A nanobody against a phage membrane lipoprotein

The target was a membrane lipoprotein, or possibly one domain of it, from an unclassified member of the Caudoviricetes. Its site was a largely helical surface with adjoining loops, where aliphatic side chains lay among polar and charged ones.

Target sequence: MMNKLLILIAALSTPAMAEPVSCDAIGQVAESIMMARQAEQPISKVMALVDGHGMSAVKPLVIEAYKRSSYSTESYQKKAIAEFRNDIELICYEGK

Starting nanobody: EVQLVESGGGLVQAGGSLRLSCVASGIDIKDSTMAWYRQPPGNERDWVATIFFLATFYADSVKGRFTVSRDNAKNTLYLQMNSLEPEDTATYYCWDFDEEIWGQGTLVTVSS

Modelled complex:
Amino acid sequence: MMNKLLILIAALSTPAMAEPVSCDAIGQVAESIMMARQAEQPISKVMALVDGHGMSAVKPLVIEAYKRSSYSTESYQKKAIAEFRNDIELICYEGK
Amino acid sequence: EVQLVESGGGLVQAGGSLRLSCVASGIDIKDSTMAWYRQPPGNERDWVATIFFLATFYADSVKGRFTVSRDNAKNTLYLQMNSLEPEDTATYYCWDFDEEIWGQGTLVTVSS
Repeated sequence: MMNKLLILIAALSTPAMAEPVSCDAIGQVAESIMMARQAEQPISKVMALVDGHGMSAVKPLVIEAYKRSSYSTESYQKKAIAEFRNDIELICYEGK
Repeated sequence: EVQLVESGGGLVQAGGSLRLSCVASGIDIKDSTMAWYRQPPGNERDWVATIFFLATFYADSVKGRFTVSRDNAKNTLYLQMNSLEPEDTATYYCWDFDEEIWGQGTLVTVSS
């Protein structure tokens, strides 16, 4: 689990000419994926989106997000989103 | 009725900037995946940028020059276009992935 997420973050951290991918940027992607999970969007819709944008490298991140529970209350949804983003950013900082 | 209405197009010199707006009505865009496409004269419609919650994605040809964003309170999608080139001349359309609808388009002409 941790090794796959670390490999994913490294793949997402490919440098651009102007700026390298930051842990904040990776965290924002994780946040958005968990927001989709909490909105109960089908995983197939999220997977098709990442495929259509050449982001197949984030598929393990989508899988990890969808293994987590979704909630009916906004406060629990927000907590789940924040916890997932923090977990991914922690892994990112650990690999730096 | 669900509608997307683009605006902000016009004539601009190369190197200039424009901000396009896409005002949505009949839907709340807060959780929608939305995109900008463009159709150069005599060509097919090309993908430009996508916004998925907080994440944004860009075609290689516009990366670093264009920024997609949205204002949920105004139910509006934006495209900030900087360092415009003549090759950016096109009719720009917004697209909503959930409703699968297009706007009517707004024309951007970049002169050399």

All structures and binding effects described here came from calculation, and none was measured. Residues are numbered sequentially along each chain, not by an antibody scheme. Each round applied its swaps to the running best, initially the starting nanobody.

Round 1. The swap was Ala55 to His in CDR2, where alanine made a backbone hydrogen bond with target Ser32. Predicted binding was far weaker, and no reliable pose emerged. The rigid, polar ring may have fitted poorly so close to the target helix.

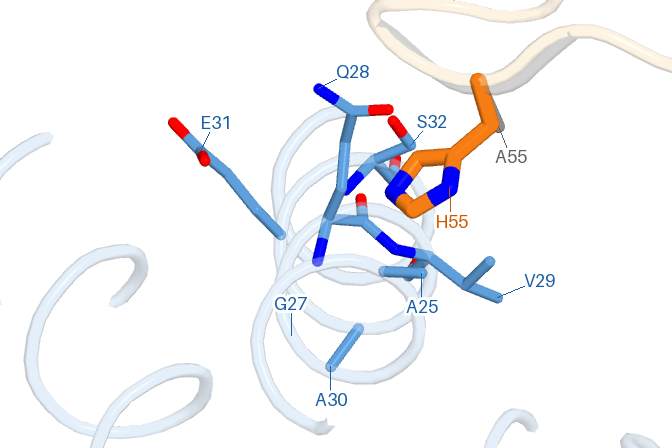
Ala55 to His, overlaid on the earlier pose near target Gln28, Val29 and Ser32, with the old side chain gray, the new one orange and target residues blue. Each close-up shows one of several predicted models, with close polar atoms joined by dashes; the discussion ignores those that don't recur across predictions.

Round 2. Asp31 to Asn in CDR1 accompanied Thr50 to Asn in CDR2. The aspartate grazed target Gln41, while the threonine lay against target His53 and hydrogen-bonded to it. The variant ranked far lower and could not be placed with confidence. Asparagine can also form hydrogen bonds, but perhaps lacked threonine's fit.

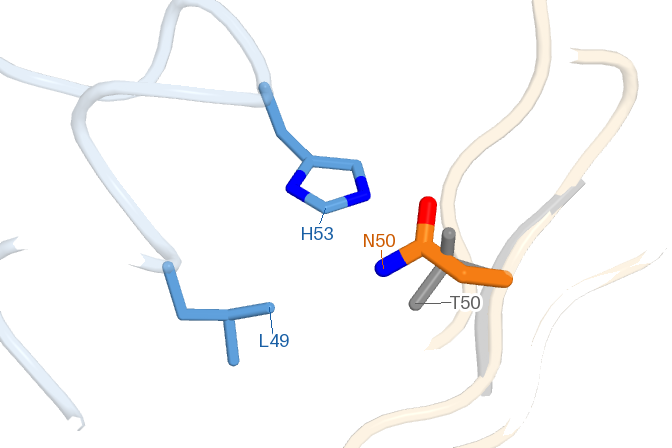
Thr50 to Asn, overlaid on the earlier pose beside target Leu49 and His53.

Round 3. The same neighbours of target Gln41 and His53 were changed again, by Asp31 to Gly and Thr50 to Pro. The calculation strongly disfavored the pair and gave no dependable complex. Proline lacks both a hydroxyl and a backbone NH, and glycine may have loosened CDR1.

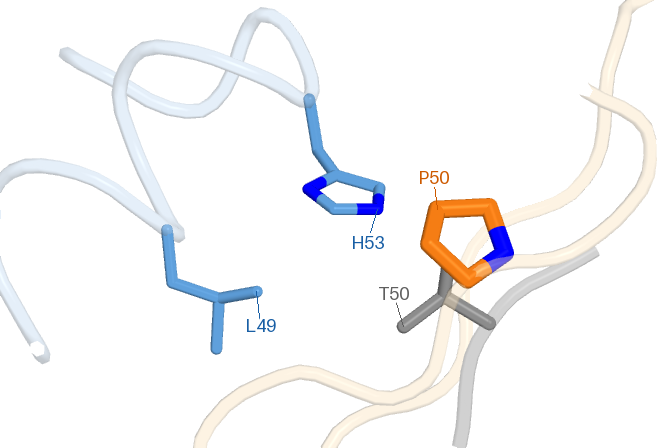
Thr50 to Pro, overlaid on the earlier pose beside target Leu49 and His53.

Round 4. CDR2 received Ala55 to Val and Phe57 to Met. The alanine bonded through the backbone with target Ser32, and the phenyl ring rested on target His53 and Met55. Predicted binding was much weaker, with the pose unresolved. Valine's branch next to the backbone may have caused crowding, though neither swap was tested alone.

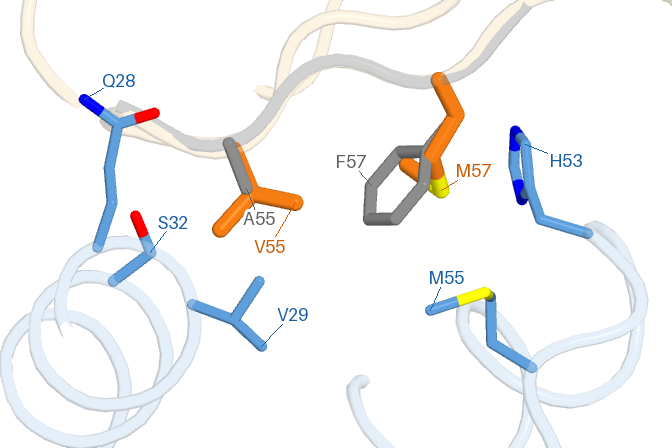
Ala55 to Val and Phe57 to Met, overlaid on the earlier pose near target Val29, Ser32, His53 and Met55.

Round 5. Phe52 to Asn and Phe53 to Ile replaced adjacent CDR2 rings. The first touched target Ser32, Ile33, Ala36 and Leu49, and the second target Ser32, Met35, Ala36 and Gln41. The design ranked far lower. No credible pose was found, plausibly because the smaller side chains could not cover this mostly nonpolar patch.

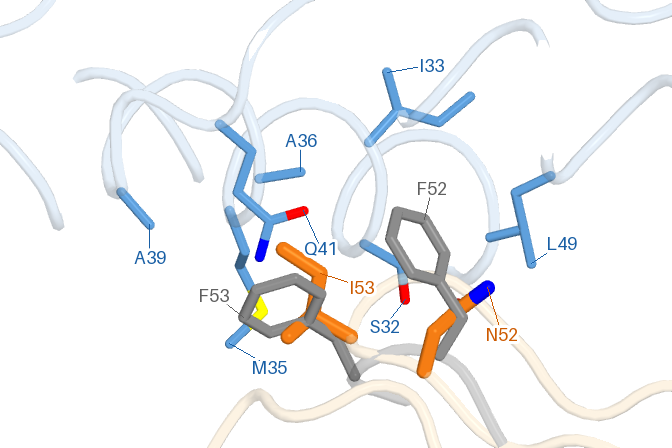
Phe52 to Asn and Phe53 to Ile, overlaid on the earlier pose near target Ile33, Met35, Ala36 and Leu49.

Round 6. Binder Ser32 to Asp, at a CDR1 position without lasting target contact, came with Phe53 to Tyr, whose old ring reached target Gln41. The calculation favored the pair, which became the running best. Tyr53 kept the packing on target Ser32, Met35 and Ala36 and hydrogen-bonded to Gln41, while binder Ala55 gained contact with target Val29. Asp32 stayed unengaged, so the added hydroxyl was the likelier, though unproven, contributor.

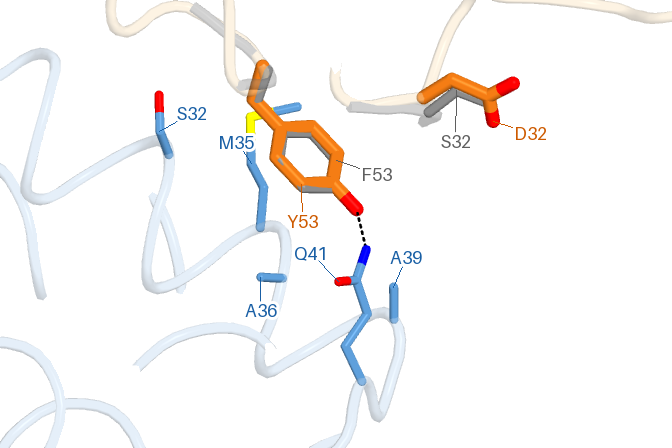
Phe53 to Tyr and binder Ser32 to Asp, with target Met35, Ala36 and Gln41.

Round 7. Tyr53 to Val removed the ring spanning target Met35, Ala36 and Gln41, and Ala55 to Tyr altered the neighbour of target Val29 and Ser32. Predicted binding was far weaker, and the placement became uncertain. Lost coverage at 53, a ring too bulky for 55, or both could account for this.

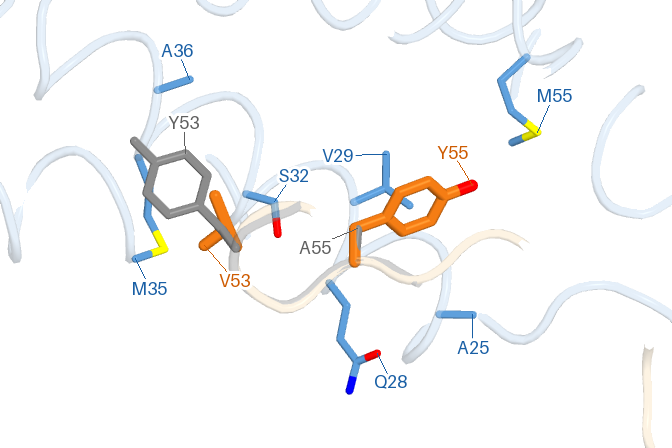
Tyr53 to Val and Ala55 to Tyr, overlaid on the earlier pose near target Val29, Ser32, Met35 and Ala36.

Round 8. Thr50 to Arg and Phe52 to Ser changed the partner of target His53 and the ring lying against target Ile33, Ala36 and Leu49. This combination ranked far lower and yielded no trustworthy pose. Arginine may have been too long for threonine's space, while serine probably left a gap.

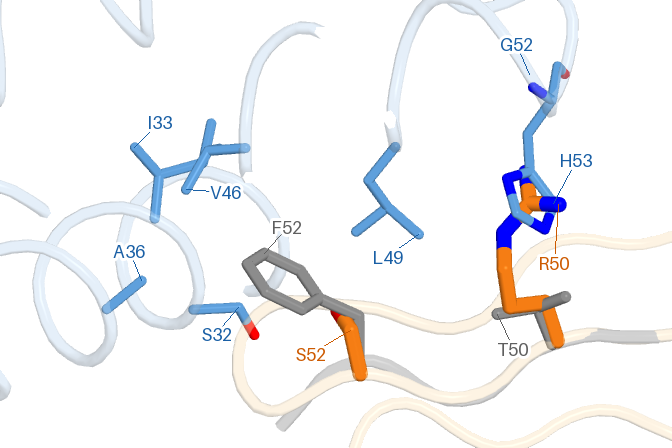
Thr50 to Arg and Phe52 to Ser, overlaid on the earlier pose near target Ile33, Ala36, Leu49 and His53.

Round 9. Thr50 to Val and Tyr53 to His replaced the residues hydrogen-bonded to target His53 and Gln41, respectively. The calculation heavily disfavored them, leaving the new contacts undefined. Valine mimics threonine's shape without its hydroxyl, and histidine offers a smaller, more polar ring than tyrosine; either difference could have mattered.

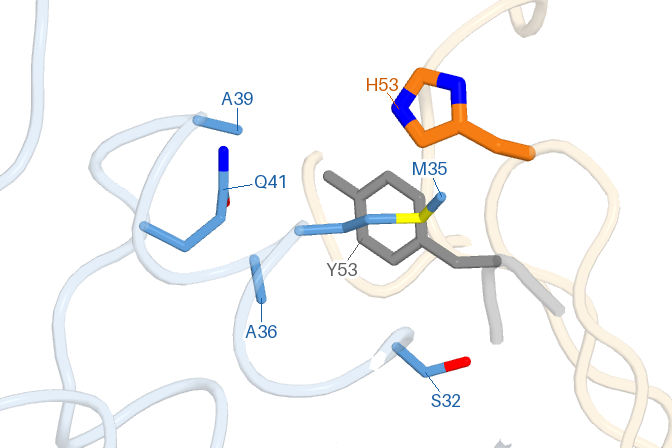
Binder Tyr53 to His, with target Ser32, Met35, Ala36 and Gln41.

Round 10. Ala55 to Leu was made alone, where alanine touched target Val29 and made a backbone hydrogen bond with target Ser32. Predicted binding was stronger, and the swap was carried forward. Leu55 packed against target Gln28, Val29 and Ser32. Elsewhere, binder Asp31 picked up target Ala39 and Gln41, and Leu54 met target Gln28, although Phe52 lost its backbone bond to target Ser32 and its contact with Ile33. Leucine, nonpolar and branched away from the backbone, probably spread over the helix without crowding it.

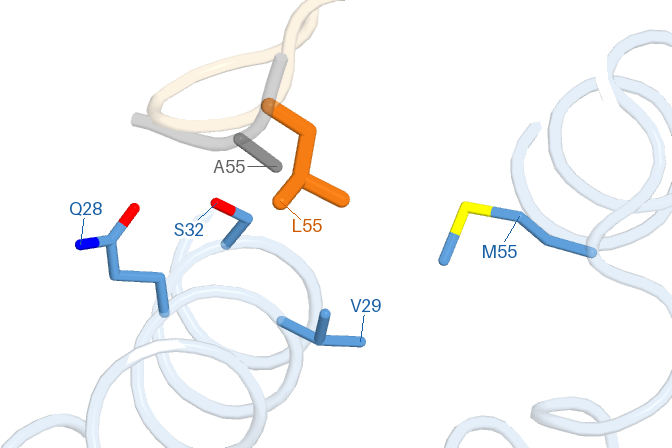
Ala55 to Leu, with target Gln28, Val29, Ser32 and Met55.

Round 11. Tyr58 to Gln changed a CDR2 residue with no persistent target contact. The variant ranked about level with the running best and was not adopted. Glutamine did not engage the target either, which probably explained the indifference.

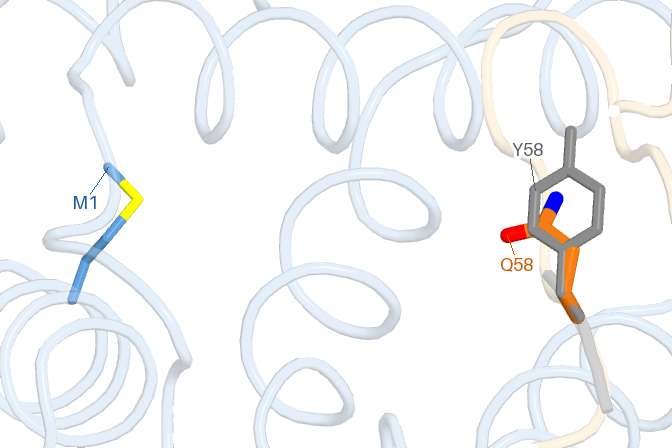
Tyr58 to Gln, with target Met1.

Round 12. Phe52 to Val and Tyr53 to Pro removed the rings that together covered target Ser32, Met35, Ala36, Val46 and Leu49. Predicted binding was much weaker, with no settled arrangement of the partners. Both swaps reduced the surface available for packing, and proline may also have distorted the loop.

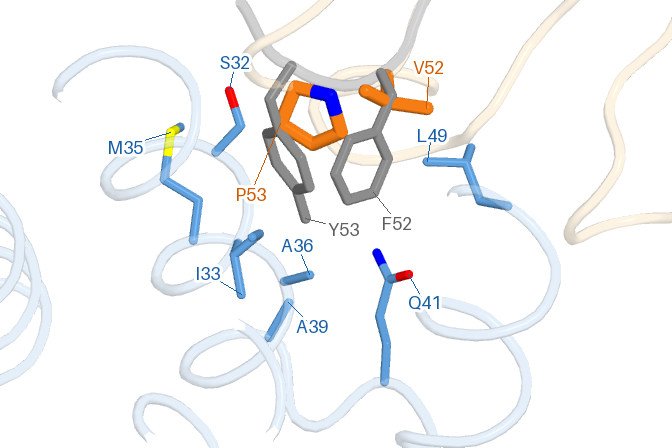
Phe52 to Val and Tyr53 to Pro, overlaid on the earlier pose near target Ser32, Met35, Ala36 and Leu49.

Round 13. Phe57 to Trp was paired with Asp98 to Pro in CDR3. The phenylalanine touched target Leu49, His53 and Met55, and the aspartate formed a salt bridge with target Lys45. The pair ranked lower. Trp57 reached the same residues as before, while Pro98 held no contact. Binder Phe97 gained target Lys45, but Thr33 lost target Leu49 and Leu55 lost target Gln28. The larger ring apparently did too little to offset the lost salt bridge and packing.

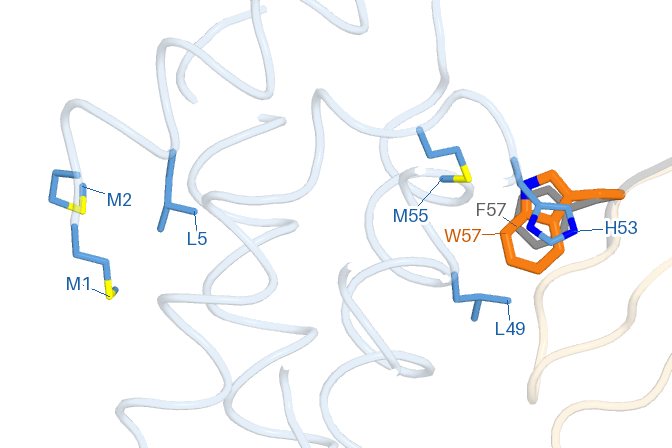
Phe57 to Trp, with target Leu49, His53 and Met55.

Round 14. Phe52 to Leu and Tyr53 to Arg replaced the rings that met over target Ser32 and Ala36. The calculation strongly disfavored the result and could not position it reliably. Leucine kept the nonpolar character and arginine had ample reach, which suggested that at least one position also needed an aromatic face.

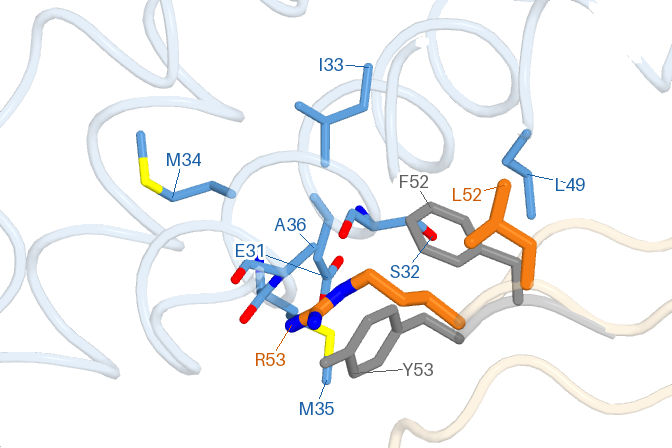
Phe52 to Leu and Tyr53 to Arg, overlaid on the earlier pose near target Ser32, Met35, Ala36 and Leu49.

Round 15. Thr33 to Met in CDR1 joined Phe52 to Leu; both old residues touched target Leu49. The design ranked far lower, without a convincing pose. Because Tyr53 was intact, suspicion fell on the loss of Phe52, although the longer methionine could also have crowded the site.

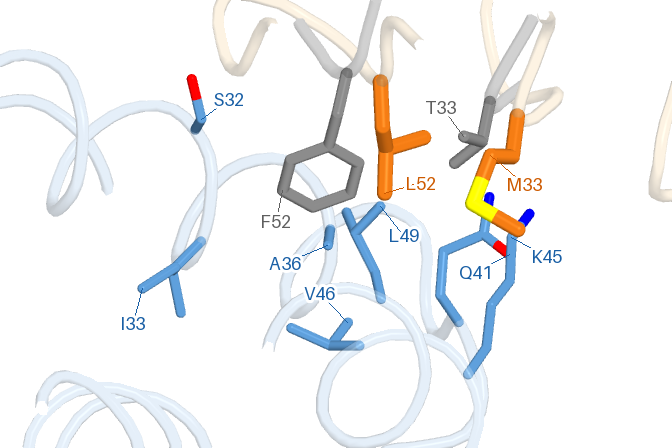
Thr33 to Met and Phe52 to Leu, with target Ile33, Ala36, Val46 and Leu49.

Round 16. CDR2 received Leu54 to Phe and Leu55 to Ile. Leu54 lay against target Gln28 and Glu31, and Leu55 against target Gln28, Val29 and Ser32. Predicted binding was far weaker. In a shifted pose, Phe54 touched target Glu31 and Met35 and kept the backbone bond to Ser32, while Ile55 retained target Val29 and Ser32. Neither reached target Gln28, and binder Thr33 lost target Leu49, so shape seemed to matter beyond hydrophobicity.

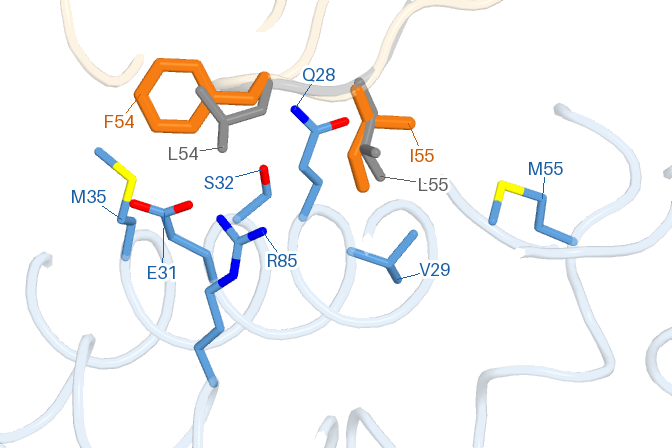
Leu54 to Phe and Leu55 to Ile, with target Gln28, Val29, Glu31, Ser32 and Met35.

Round 17. Asp31 to Glu came with Phe57 to Pro. The aspartate touched target Ala39 and bonded through the backbone with Gln41, and the ring rested on target Leu49, His53 and Met55. The variant ranked higher and became the running best. The pose shifted, leaving binder Glu31 disengaged and Pro57 on target Met55 alone. Framework Tyr37 and Trp47 gained hydrogen bonds to target His53, while Tyr53 lost its bond to target Gln41 and Asp98 its salt bridge to target Lys45. Removing the ring may have let the framework approach, though the swaps were not separated.

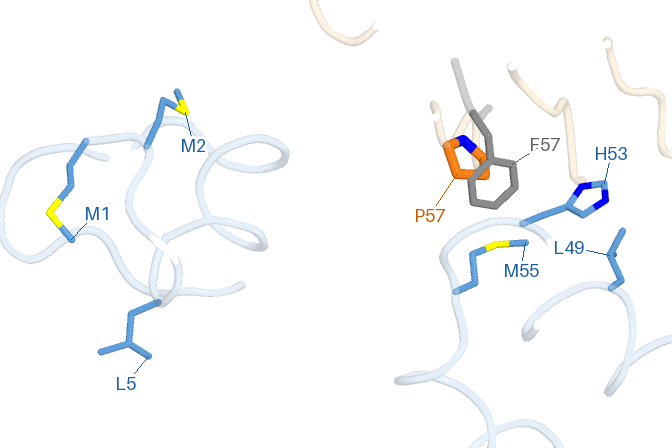
Phe57 to Pro, with target Leu49, His53 and Met55.

Round 18. Leu54 to Thr shortened the side chain lying along target Gln28 and Glu31. This lone swap was strongly disfavored by the calculation. Threonine kept the backbone bond to target Ser32 and added a side-chain hydrogen bond to it, but leucine's packing vanished, as did binder Phe97's backbone bond to target Lys45. The new polar contact apparently could not repay those losses.

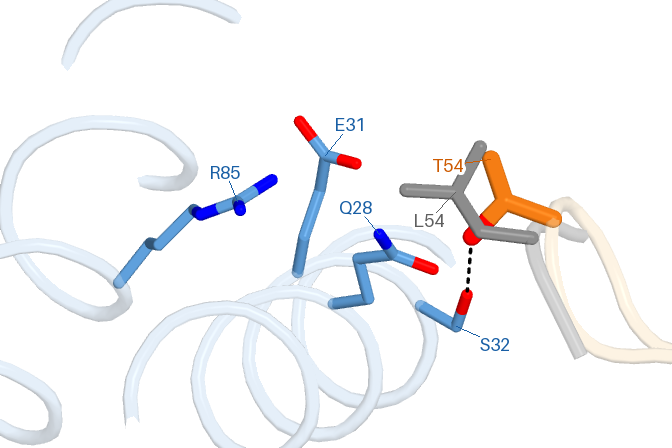
Leu54 to Thr, with target Gln28, Glu31 and Ser32.

Round 19. Tyr53 to Arg and Pro57 to Ile replaced the ring on target Ser32, Met35 and Ala36 and the proline on target Met55. Predicted binding was far weaker, and no firm pose remained. A charged side chain probably suited tyrosine's largely nonpolar patch poorly, but isoleucine may have contributed.

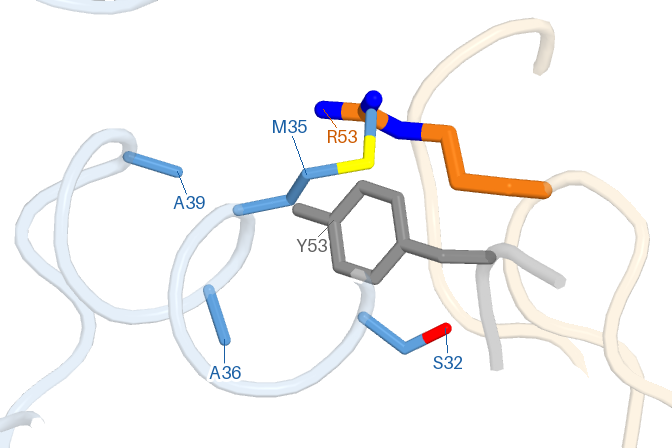
Tyr53 to Arg, overlaid on the earlier pose near target Ser32, Met35, Ala36 and Ala39.

The best design overall came from round 17 and ranked far above the start. It carried Asp31 to Glu, Ser32 to Asp, Phe53 to Tyr, Ala55 to Leu and Phe57 to Pro, and its interface was predicted with confidence.

Final nanobody: EVQLVESGGGLVQAGGSLRLSCVASGIDIKEDTMAWYRQPPGNERDWVATIFYLLTPYADSVKGRFTVSRDNAKNTLYLQMNSLEPEDTATYYCWDFDEEIWGQGTLVTVSS

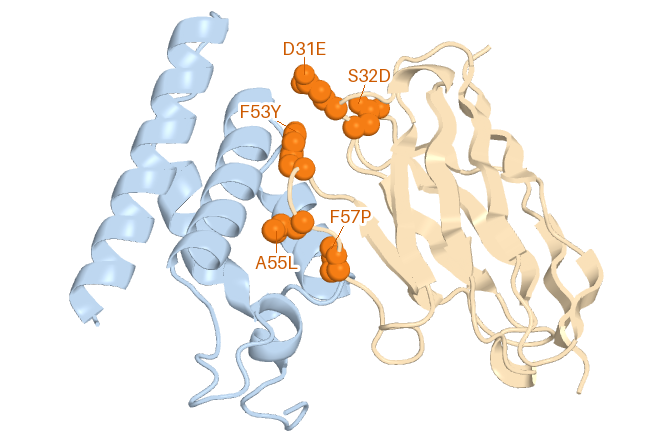
The whole final complex, with the target pale blue, the binder pale orange and side chains that differ from the start as orange spheres.

Against this target, the predictions favored a CDR2 that covered the helical surface around target Ser32 with well-fitted, largely nonpolar side chains. Aromatic Phe52 lay over target Ile33, Ala36 and Leu49, and Tyr53 over target Met35 and Ala36. Leucines at binder positions 54 and 55 followed target Gln28, Val29 and Glu31, and each was supported by a single swap.

Around that core, the favored design met target His53 with the hydrogen-bonding side chains of Tyr37, Trp47 and Thr50, beside a compact proline at 57. Binder Thr33, Trp95 and Phe97 packed against target Leu49, Asp98 bonded to target Gln41, and Glu100 paired with target Lys45. Binder positions 31, 32 and 58 held no steady contact in the end.

The predictions argued most directly against a short polar residue at binder position 54 and histidine at 55. On the less certain evidence of paired swaps, they also discouraged giving up the six-membered rings at 52 and 53, replacing Thr50, or placing tyrosine or a beta-branched residue at 55.